# Shaping a minibinder for an AIG2-like protein

The target is a gamma-glutamylcyclotransferase AIG2-like domain-containing protein from Bacillota, possibly just one domain of it. Its site combines aromatic and aliphatic side chains with an acidic, polar patch, drawing on loops, helices and strands.

Target sequence: MIKHVFVYGTLMSGLANHHVLKPYIKAIEPAKTAGRIYHLPYGYPAYCDDDGNGEVTGELVELKDIDQALVSLDQLEDYFGPGCANNLYDRIVRPVIAADGRIVDAYIYAWHDRESLAVLGELVPGGDWREYIRNVSAPPWRLG

Starting binder, 73 residues: MSEAEERAQRARAIAKLARRLLDKMERKLDQGRPFSDFERQAARNLLAAIPGYEDLRRQLARLEERNRRVRAQ

Modelled complex:
Amino acid sequence: MIKHVFVYGTLMSGLANHHVLKPYIKAIEPAKTAGRIYHLPYGYPAYCDDDGNGEVTGELVELKDIDQALVSLDQLEDYFGPGCANNLYDRIVRPVIAADGRIVDAYIYAWHDRESLAVLGELVPGGDWREYIRNVSAPPWRLG
Amino acid sequence: MSEAEERAQRARAIAKLARRLLDKMERKLDQGRPFSDFERQAARNLLAAIPGYEDLRRQLARLEERNRRVRAQ
């Protein structure tokens, strides 16, 4: 049973949507996974697991109340279930590497429509959203 | 593809995402739940990136008014 989620964007500690996750956190720690993230015009990042190239910096979260946690996260991410064409993000499972080298399978929300990503997305160099928003001198809506 | 065609393609993609976000915000209000300041700003960011689409701007203004009333409850 998957008990973890990897977060890489606005759900991370200290960022705008962390409050959605906070009631369900049993433990949280820095972690990384393979892939890339893109900055989208509305201010959310989009993860793509793009054949395992690249590296994404984020947080590995062990969940309590897992079923309720996933309901809340799926609502935030517009995930309606496997194979739904109207998904904004898909909830998938990826290996995540904790800072101490442990490898943990975790849920990750990946952008559904890759064609739109090619049109809308700007690659986040280095795959670190927290660093990216700090360094870009964020728009007024950013919590950095 | 020309620069003008690329701008048009991008504008259509942004407008599609804006419509989706505004529809989500409206569904939250229909359920009696307010949308967040982050969601409001995200919608504003999308609309600022595309000239035109005045119907979407009017929709956002109406949703912001509804949101204030929902928050007051």
């Amino acid at each position: 049973m998957i008990k973890h989620v990897f977060v890489y964007g606005t759900l991370m500690s200290g960022l705008a949507n962390h409050h959605v996750l906070k009631p369900y956190i049993k433990a949280i720690e820095p972690a990384k996974t393979a892939g890339r993230i893109y900055h989208l015009p509305y201010g959310y990042p989009a993860y793509c697991d793009d054949d395992g190239n690249g590296e994404v910096t984020g947080e590995l979260v062990e969940l309590k109340d897992i079923d309720q946690a996933l309901v809340s996260l799926d609502q935030l991410e517009d995930y309606f279930g496997p194979g739904c064409a109207n998904n904004l993000y898909d909830r998938i499972v990826r290996p995540v590497i904790a800072a101490d080298g442990r490898i943990v399978d975790a849920y990750i929300y990946a952008w559904h429509d890759r064609e739109s990503l090619a049109v809308l997305g700007e690659l986040v160099p280095g795959g670190d959203w927290r660093e990216y928003i700090r360094n870009v001198s964020a728009p007024p809506w950013r919590l950095g | 593809m020309s620069e003008a065609e690329e701008r048009a393609q991008r504008a259509r993609a942004i407008a599609k995402l804006a419509r989706r976000l505004l529809d989500k915000m409206e569904r939250k209000l229909d359920q009696g739940r307010p949308f967040s300041d982050f969601e409001r700003q995200a919608a504003r960011n999308l609309l600022a990136a595309i000239p035109g689409y005045e119907d979407l701007r009017r929709q956002l203004a109406r949703l912001e008014e509804r949101n204030r009333r929902v928050r007051a409850q």

On the binder's first helix, Q9, R10 and A13 meet target V119 and L120, I14 and L17 meet target P41 and Y42, and R20 and K24 form salt bridges with target D78. The second helix contributes F38, Q41, A42 and L46. Residues belong to the binder unless marked as the target's.

All structures and outcomes here are computed, and no experiment confirms them. Each variant is compared with the template, the best design so far, and its swaps carry forward only if it replaces that template.

## 1. A42I and N45M

What happens when A42I and N45M make the second helix more hydrophobic? Computed binding goes down sharply. A42 rested against target Y42 and N45 grazed target P41 and Y42, but the variant cannot be placed reliably. Crowding by the branched isoleucine is one possible cause.

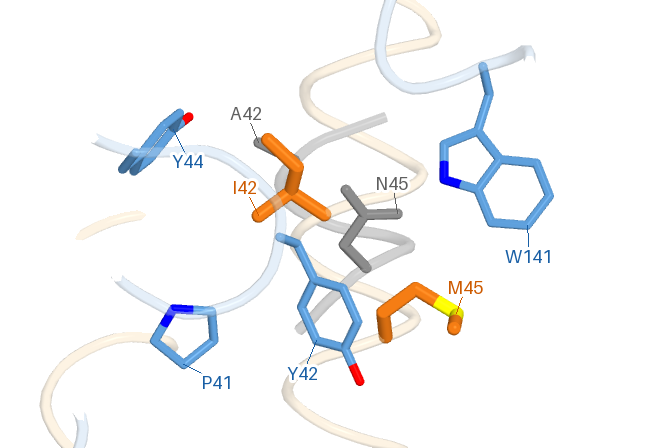
A42I and N45M near target P41, Y42 and Y44, with old side chains gray, new ones orange and target residues blue. Only one of the repeated predictions is pictured each time, with dashes for its possible hydrogen bonds; the discussion ignores those that don't recur across predictions.

## 2. R20Y, Q41V and N45T

How do R20Y, Q41V and N45T fare together? They make a far poorer predicted binder, with no dependable placement. Tyrosine lacks the charge that paired R20 with target D78, while valine and threonine suit helices poorly. Either could contribute.

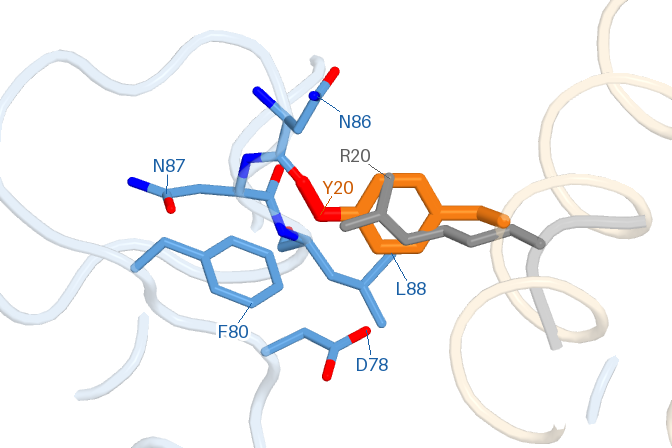
R20Y beside target D78, N86 and L88.

## 3. Q9L and I14L

What do two leucines, Q9L and I14L, do for the first helix? The prediction is essentially unchanged. Position 9 still touches target V119, and L14 reaches target L120 as well as P41. R10 loses its hydrogen bond to the target's L120 backbone, perhaps offsetting the added packing.

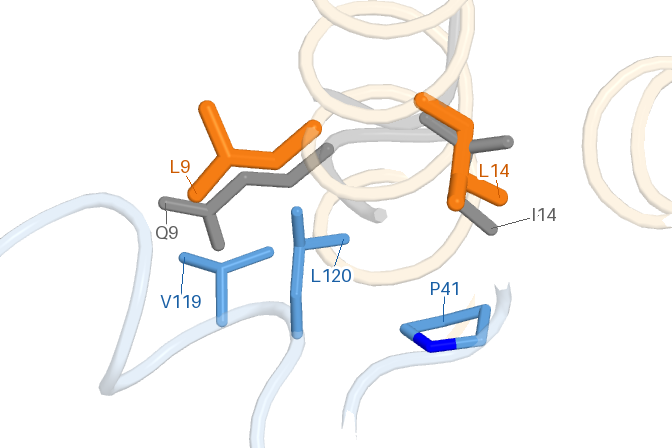
Q9L and I14L with target P41, V119 and L120.

## 4. I14L and A42V

And if I14L comes with A42V instead? The modelled interface deteriorates. L14 behaves as before, but position 42 shifts from target Y42 to Y44, and L46 leaves target P41. Since I14L was tolerated in variant 3, suspicion falls on valine's bulk.

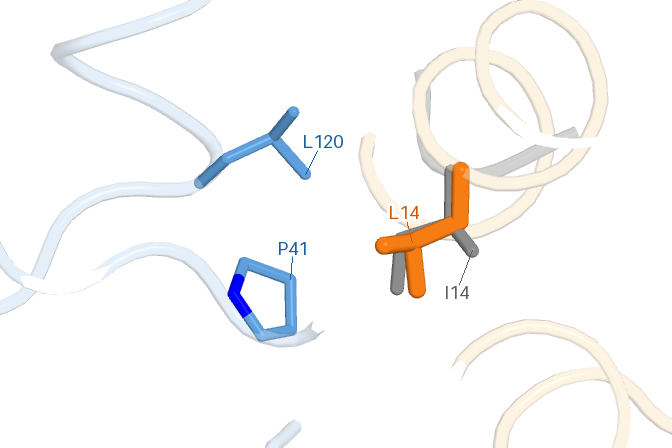
I14L next to target P41 and L120.

## 5. R10L, L17Y and E39A

Where do R10L, L17Y and E39A take the design? It comes out far behind in the prediction, and its position is uncertain. Leucine cannot reproduce R10's hydrogen bonds to the target backbone at V119 and L120, and tyrosine may be too large where L17 met target Y42.

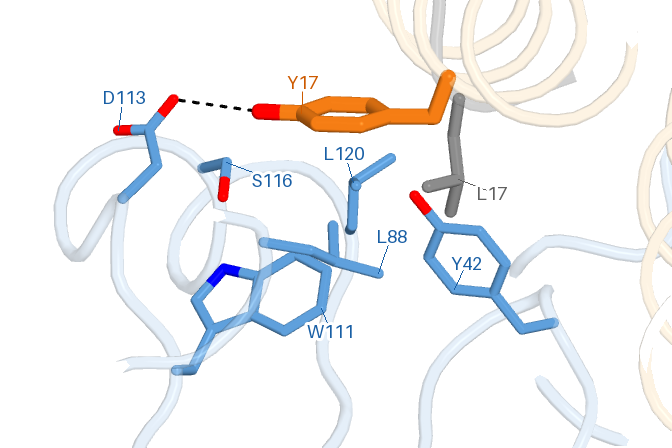
L17Y among target Y42, W111 and L120.

## 6. F38Y and L46D

How does the second helix respond to the more polar F38Y and L46D? Computed binding goes down. Position 38 trades target T10, A16 and Y44 for target L143, while D46 keeps target Y42 but loses P41. Both displacing the ring and putting charge against a nonpolar surface are plausible costs.

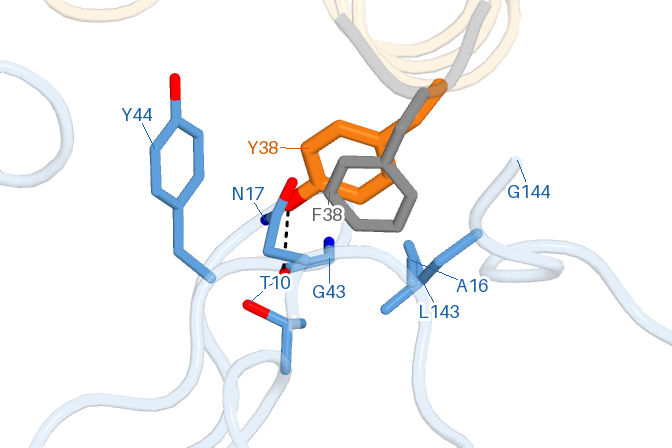
F38Y with target T10, A16, Y44 and L143.

## 7. R10K, K24R and A42L

What follows from R10K, K24R and A42L, which preserve charge? The modelled interface deteriorates badly. K10 lacks arginine's hydrogen bonds to the target backbone, and R24 gives up the salt bridge to target D78, although R27 forms one. L42 spans target Y42 and Y44, which lose contact with L17 and F38 respectively, suggesting that bulk here displaces neighbours.

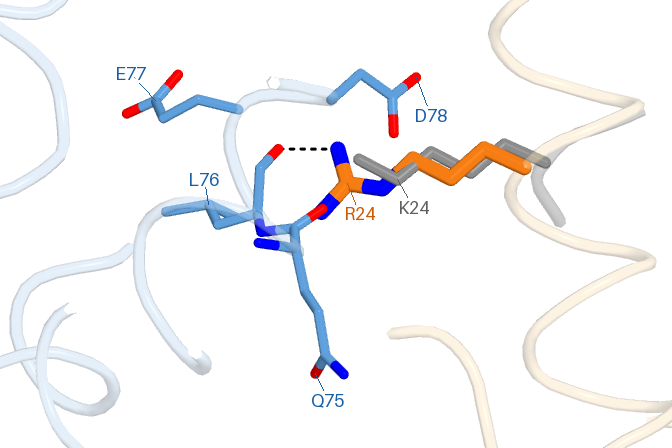
K24R alongside target Q75, L76 and D78.

## 8. F35Y and E39Q

What about F35Y in the binder's loop and E39Q on its second helix? Computed binding holds about level, so the template stays. E39 only brushed target Y44, and neither new side chain keeps a target contact. L17 and L21 gain packing without evident benefit.

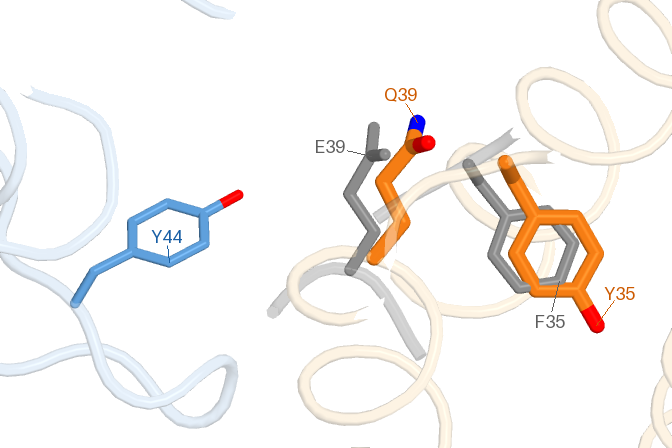
F35Y and E39Q, shown with target Y44.

## 9. L17Y, F38M and N45M

How does the design take L17Y, F38M and N45M? It is a much poorer predicted binder, with no trustworthy arrangement on the target. Flexible methionine may not replace F38's flat ring against target T10, A16 and Y44, though both other swaps also appeared in earlier steep declines.

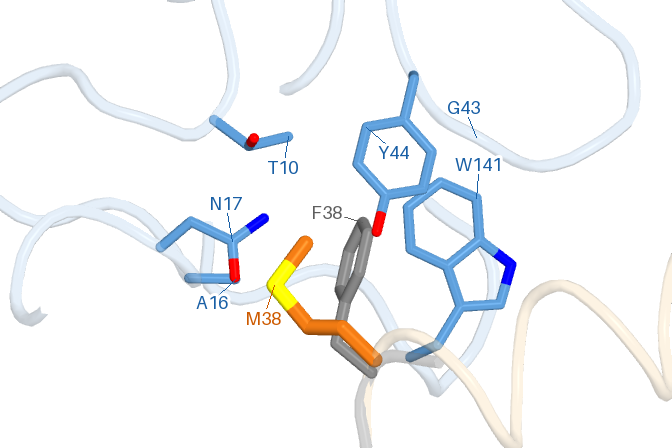
F38M laid onto the template's pose, near target T10, A16 and Y44.

## 10. A13Y, I14L and E39Y

What comes of adding rings through A13Y and E39Y, together with I14L? Computed binding drops steeply, and the new contacts cannot be established. Little A13 sat directly against target L120, so there may be no room for tyrosine.

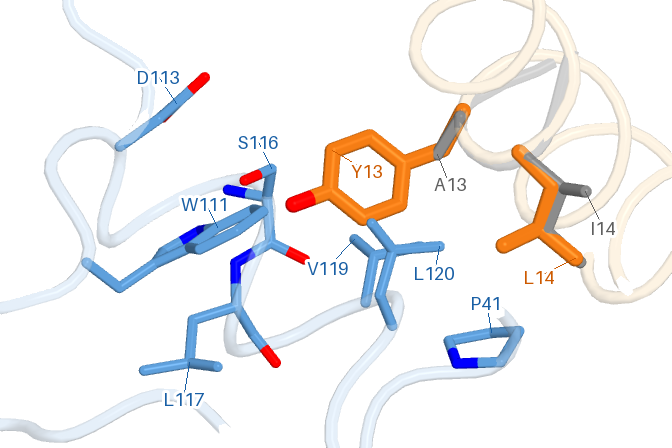
A13Y and I14L overlaid on the template's pose, with target P41, V119 and L120.

## 11. A42S and Q59R

What do A42S and, on the third helix, Q59R bring? The modelled interface improves, and this variant becomes the template. Where alanine leaned on target Y42, serine only skims target Y42 and Y44. L17 gains target L120, L21 gains target Y42 and F38 gains target N17, while K24 loses its hydrogen bond to target L76.

A small polar residue may let the helices settle more closely. R59 has no lasting target contact, but its share cannot be separated.

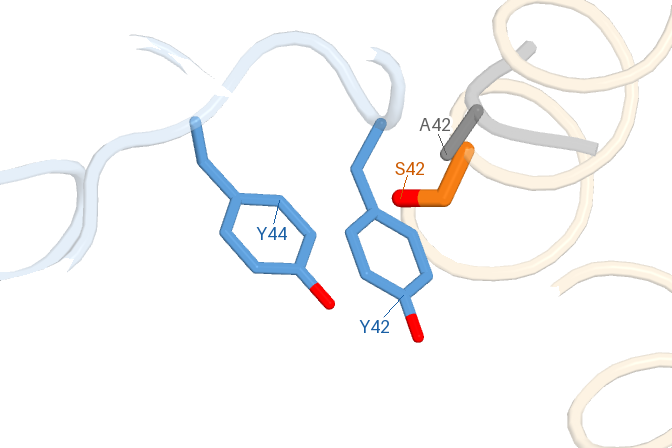
A42S beside target Y42 and Y44.

## 12. Q9Y, R20M and F38Y

How does the new template handle Q9Y, R20M and F38Y? The variant comes out behind in the prediction. Y9 stays on target V119, and Y38 adds a hydrogen bond to the target's G43 backbone. M20 retains only target L88, however, and neither it nor K24 forms a salt bridge with target D78, which probably outweighs the gain.

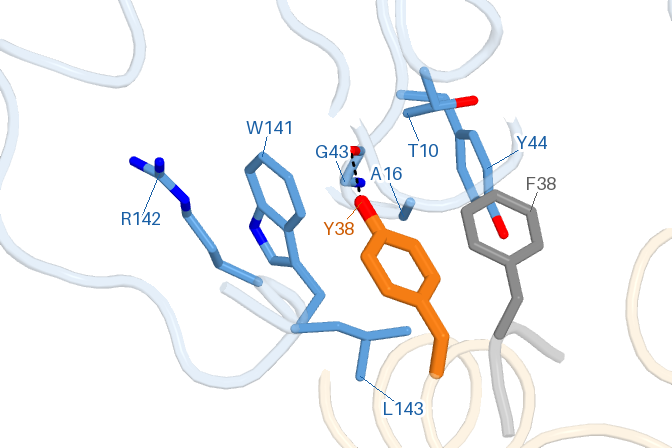
F38Y near target A16, G43, Y44 and W141.

## 13. R20F and N45M

What if R20F and N45M exchange polar groups for hydrophobic ones? Computed binding goes down a long way. F20 still lies against target N86 and L88, without arginine's salt bridge or hydrogen bonds. M45 touches target Y42 and W141 but forfeits the hydrogen bonds that this template's N45 makes to the target backbone at Y42 and P140. Packing alone seems an inadequate substitute.

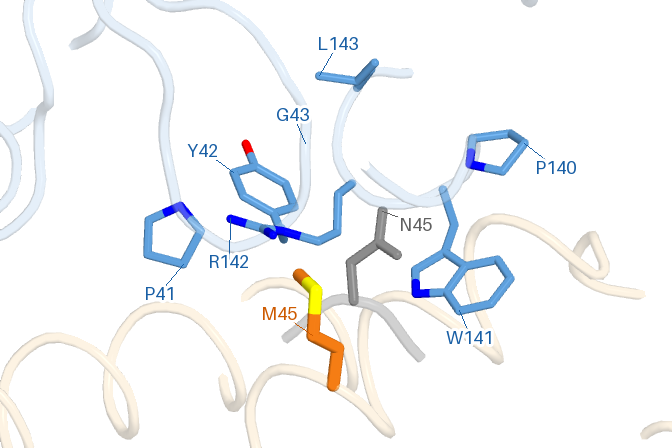
N45M with target Y42, P140 and W141.

## 14. R10H and L21A

What does shortening side chains through R10H and L21A do? It yields a far poorer predicted binder. H10 touches target V119 and L120 but loses the hydrogen bond to the former's backbone, and A21 no longer reaches target Y42. Length may matter at either position.

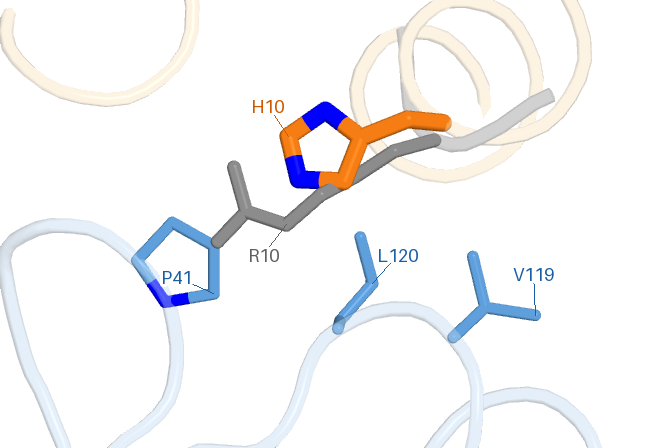
R10H beside target P41, V119 and L120.

## 15. R10K, F38Y and Q41A

How do R10K, F38Y and Q41A add up? The modelled interface deteriorates. Y38 again bonds to target G43, but K10 loses the hydrogen bond to target V119. A41 loses glutamine's bond to target L143 and hardly reaches target W141. With L17 and L21 also shedding contacts, no single cause stands out.

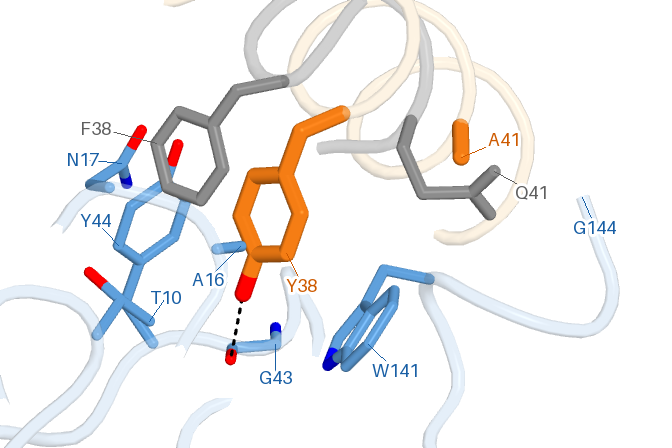
F38Y and Q41A near target G43, Y44 and W141.

## 16. R10K, I14D and S42G

Suppose R10K comes with I14D and S42G: which way does the prediction move? The variant comes out behind. K10 and D14 only graze target V119 and P41 respectively, where their predecessors sat snugly, and G42 scarcely meets target Y42. Aspartate probably mismatches this nonpolar patch, while glycine may loosen the helix.

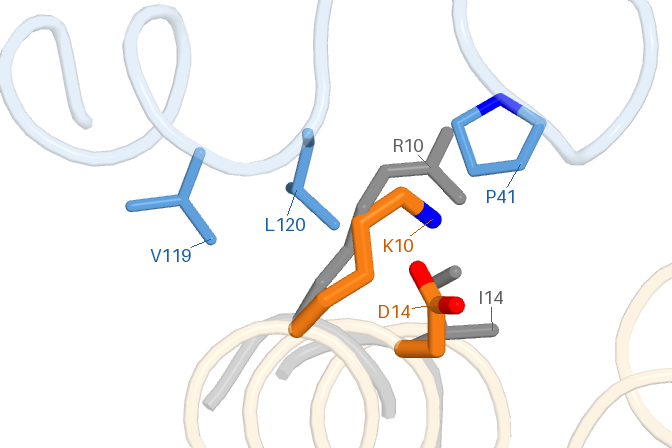
R10K and I14D with target P41, V119 and L120.

## 17. Q41F and L46I

What is the effect of Q41F and L46I on the second helix? Computed binding falls heavily, leaving the binder's placement unresolved. Phenylalanine cannot supply Q41's hydrogen bond to target L143, and isoleucine's branching may fit target P41 and Y42 less well than leucine's.

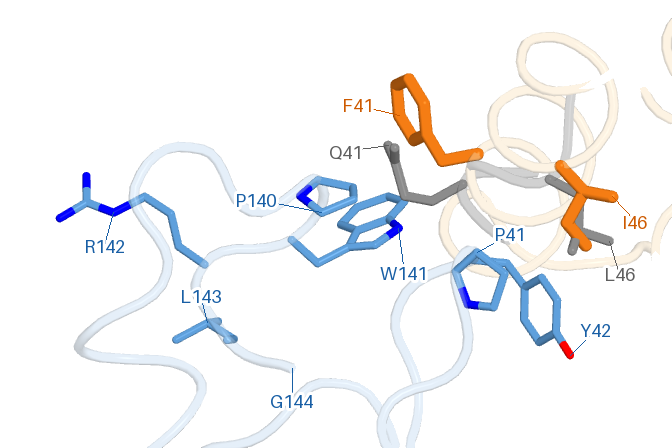
Q41F and L46I among target P41, Y42, W141 and L143.

## 18. M1L, E6R and P51D

What changes with M1L at the binder's start, E6R on its first helix and P51D in a loop? The variant is a better predicted binder and becomes the template. None of these positions holds a target contact before or after, so the contacts do not explain the gain.

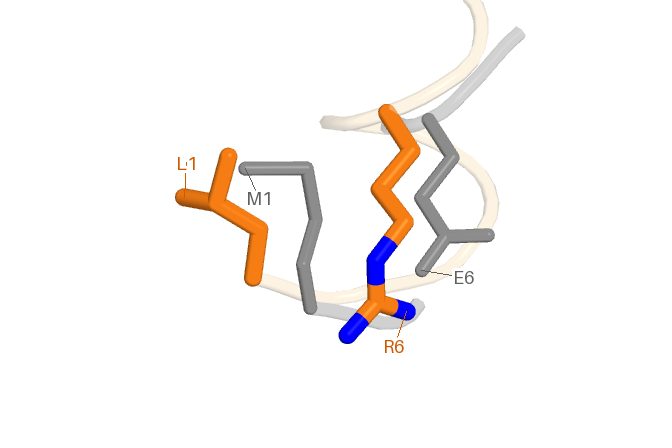
M1L and E6R, with no target residue near enough to draw.

## 19. A13V and K24P

How does the first helix respond to A13V and K24P? The modelled interface deteriorates severely, with no reliable placement. Proline tends to break helices and cannot replace K24's salt bridge to target D78 or its hydrogen bond to target Q75. Valine may also crowd target L120.

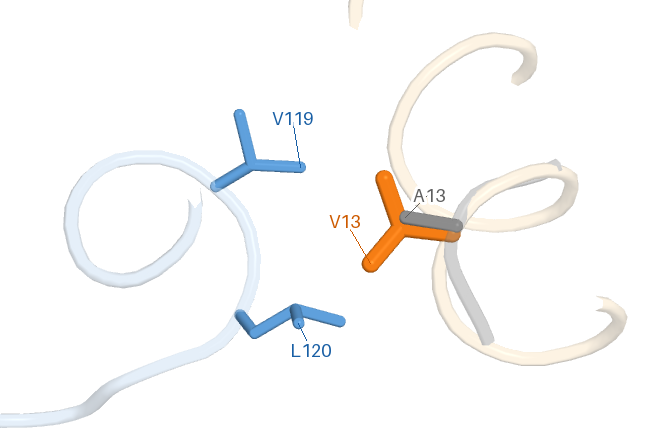
A13V superimposed on the template's pose, by target V119 and L120.

## What the target wants

The best design is variant 18, carrying M1L, E6R, A42S, P51D and Q59R. It comes out far ahead of the start in the prediction, with a confidently modelled interface.

Final sequence: LSEAERRAQRARAIAKLARRLLDKMERKLDQGRPFSDFERQSARNLLAAIDGYEDLRRRLARLEERNRRVRAQ

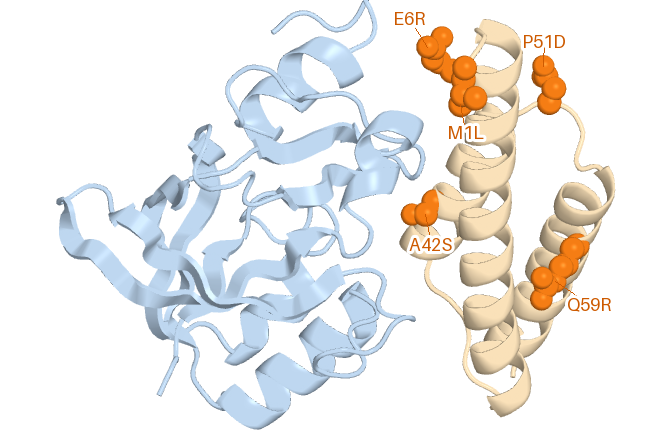
The final complex, with the target pale blue, the binder pale orange and side chains changed from the start as orange spheres.

Because swaps always came in groups, lessons about single positions are inferences. The predictions favor a hydrophobic centre, with I14, L17, L21 and L46 covering target P41, Y42, W111 and L120, and phenylalanine at 38 against target T10, A16, N17 and Y44. Leucine is tolerated at 9 and 14.

Around that centre, they favor polar anchors: positively charged R20 and K24 for target D78, and R10 and N45 for hydrogen bonds to the target backbone at V119 and Y42. Small residues suit 13 and 42, where the best design has alanine and serine. The predictions argue against bulk at those two positions, acidic residues at 14 or 46, proline within the first helix, and trading the polar anchors for hydrophobic packing.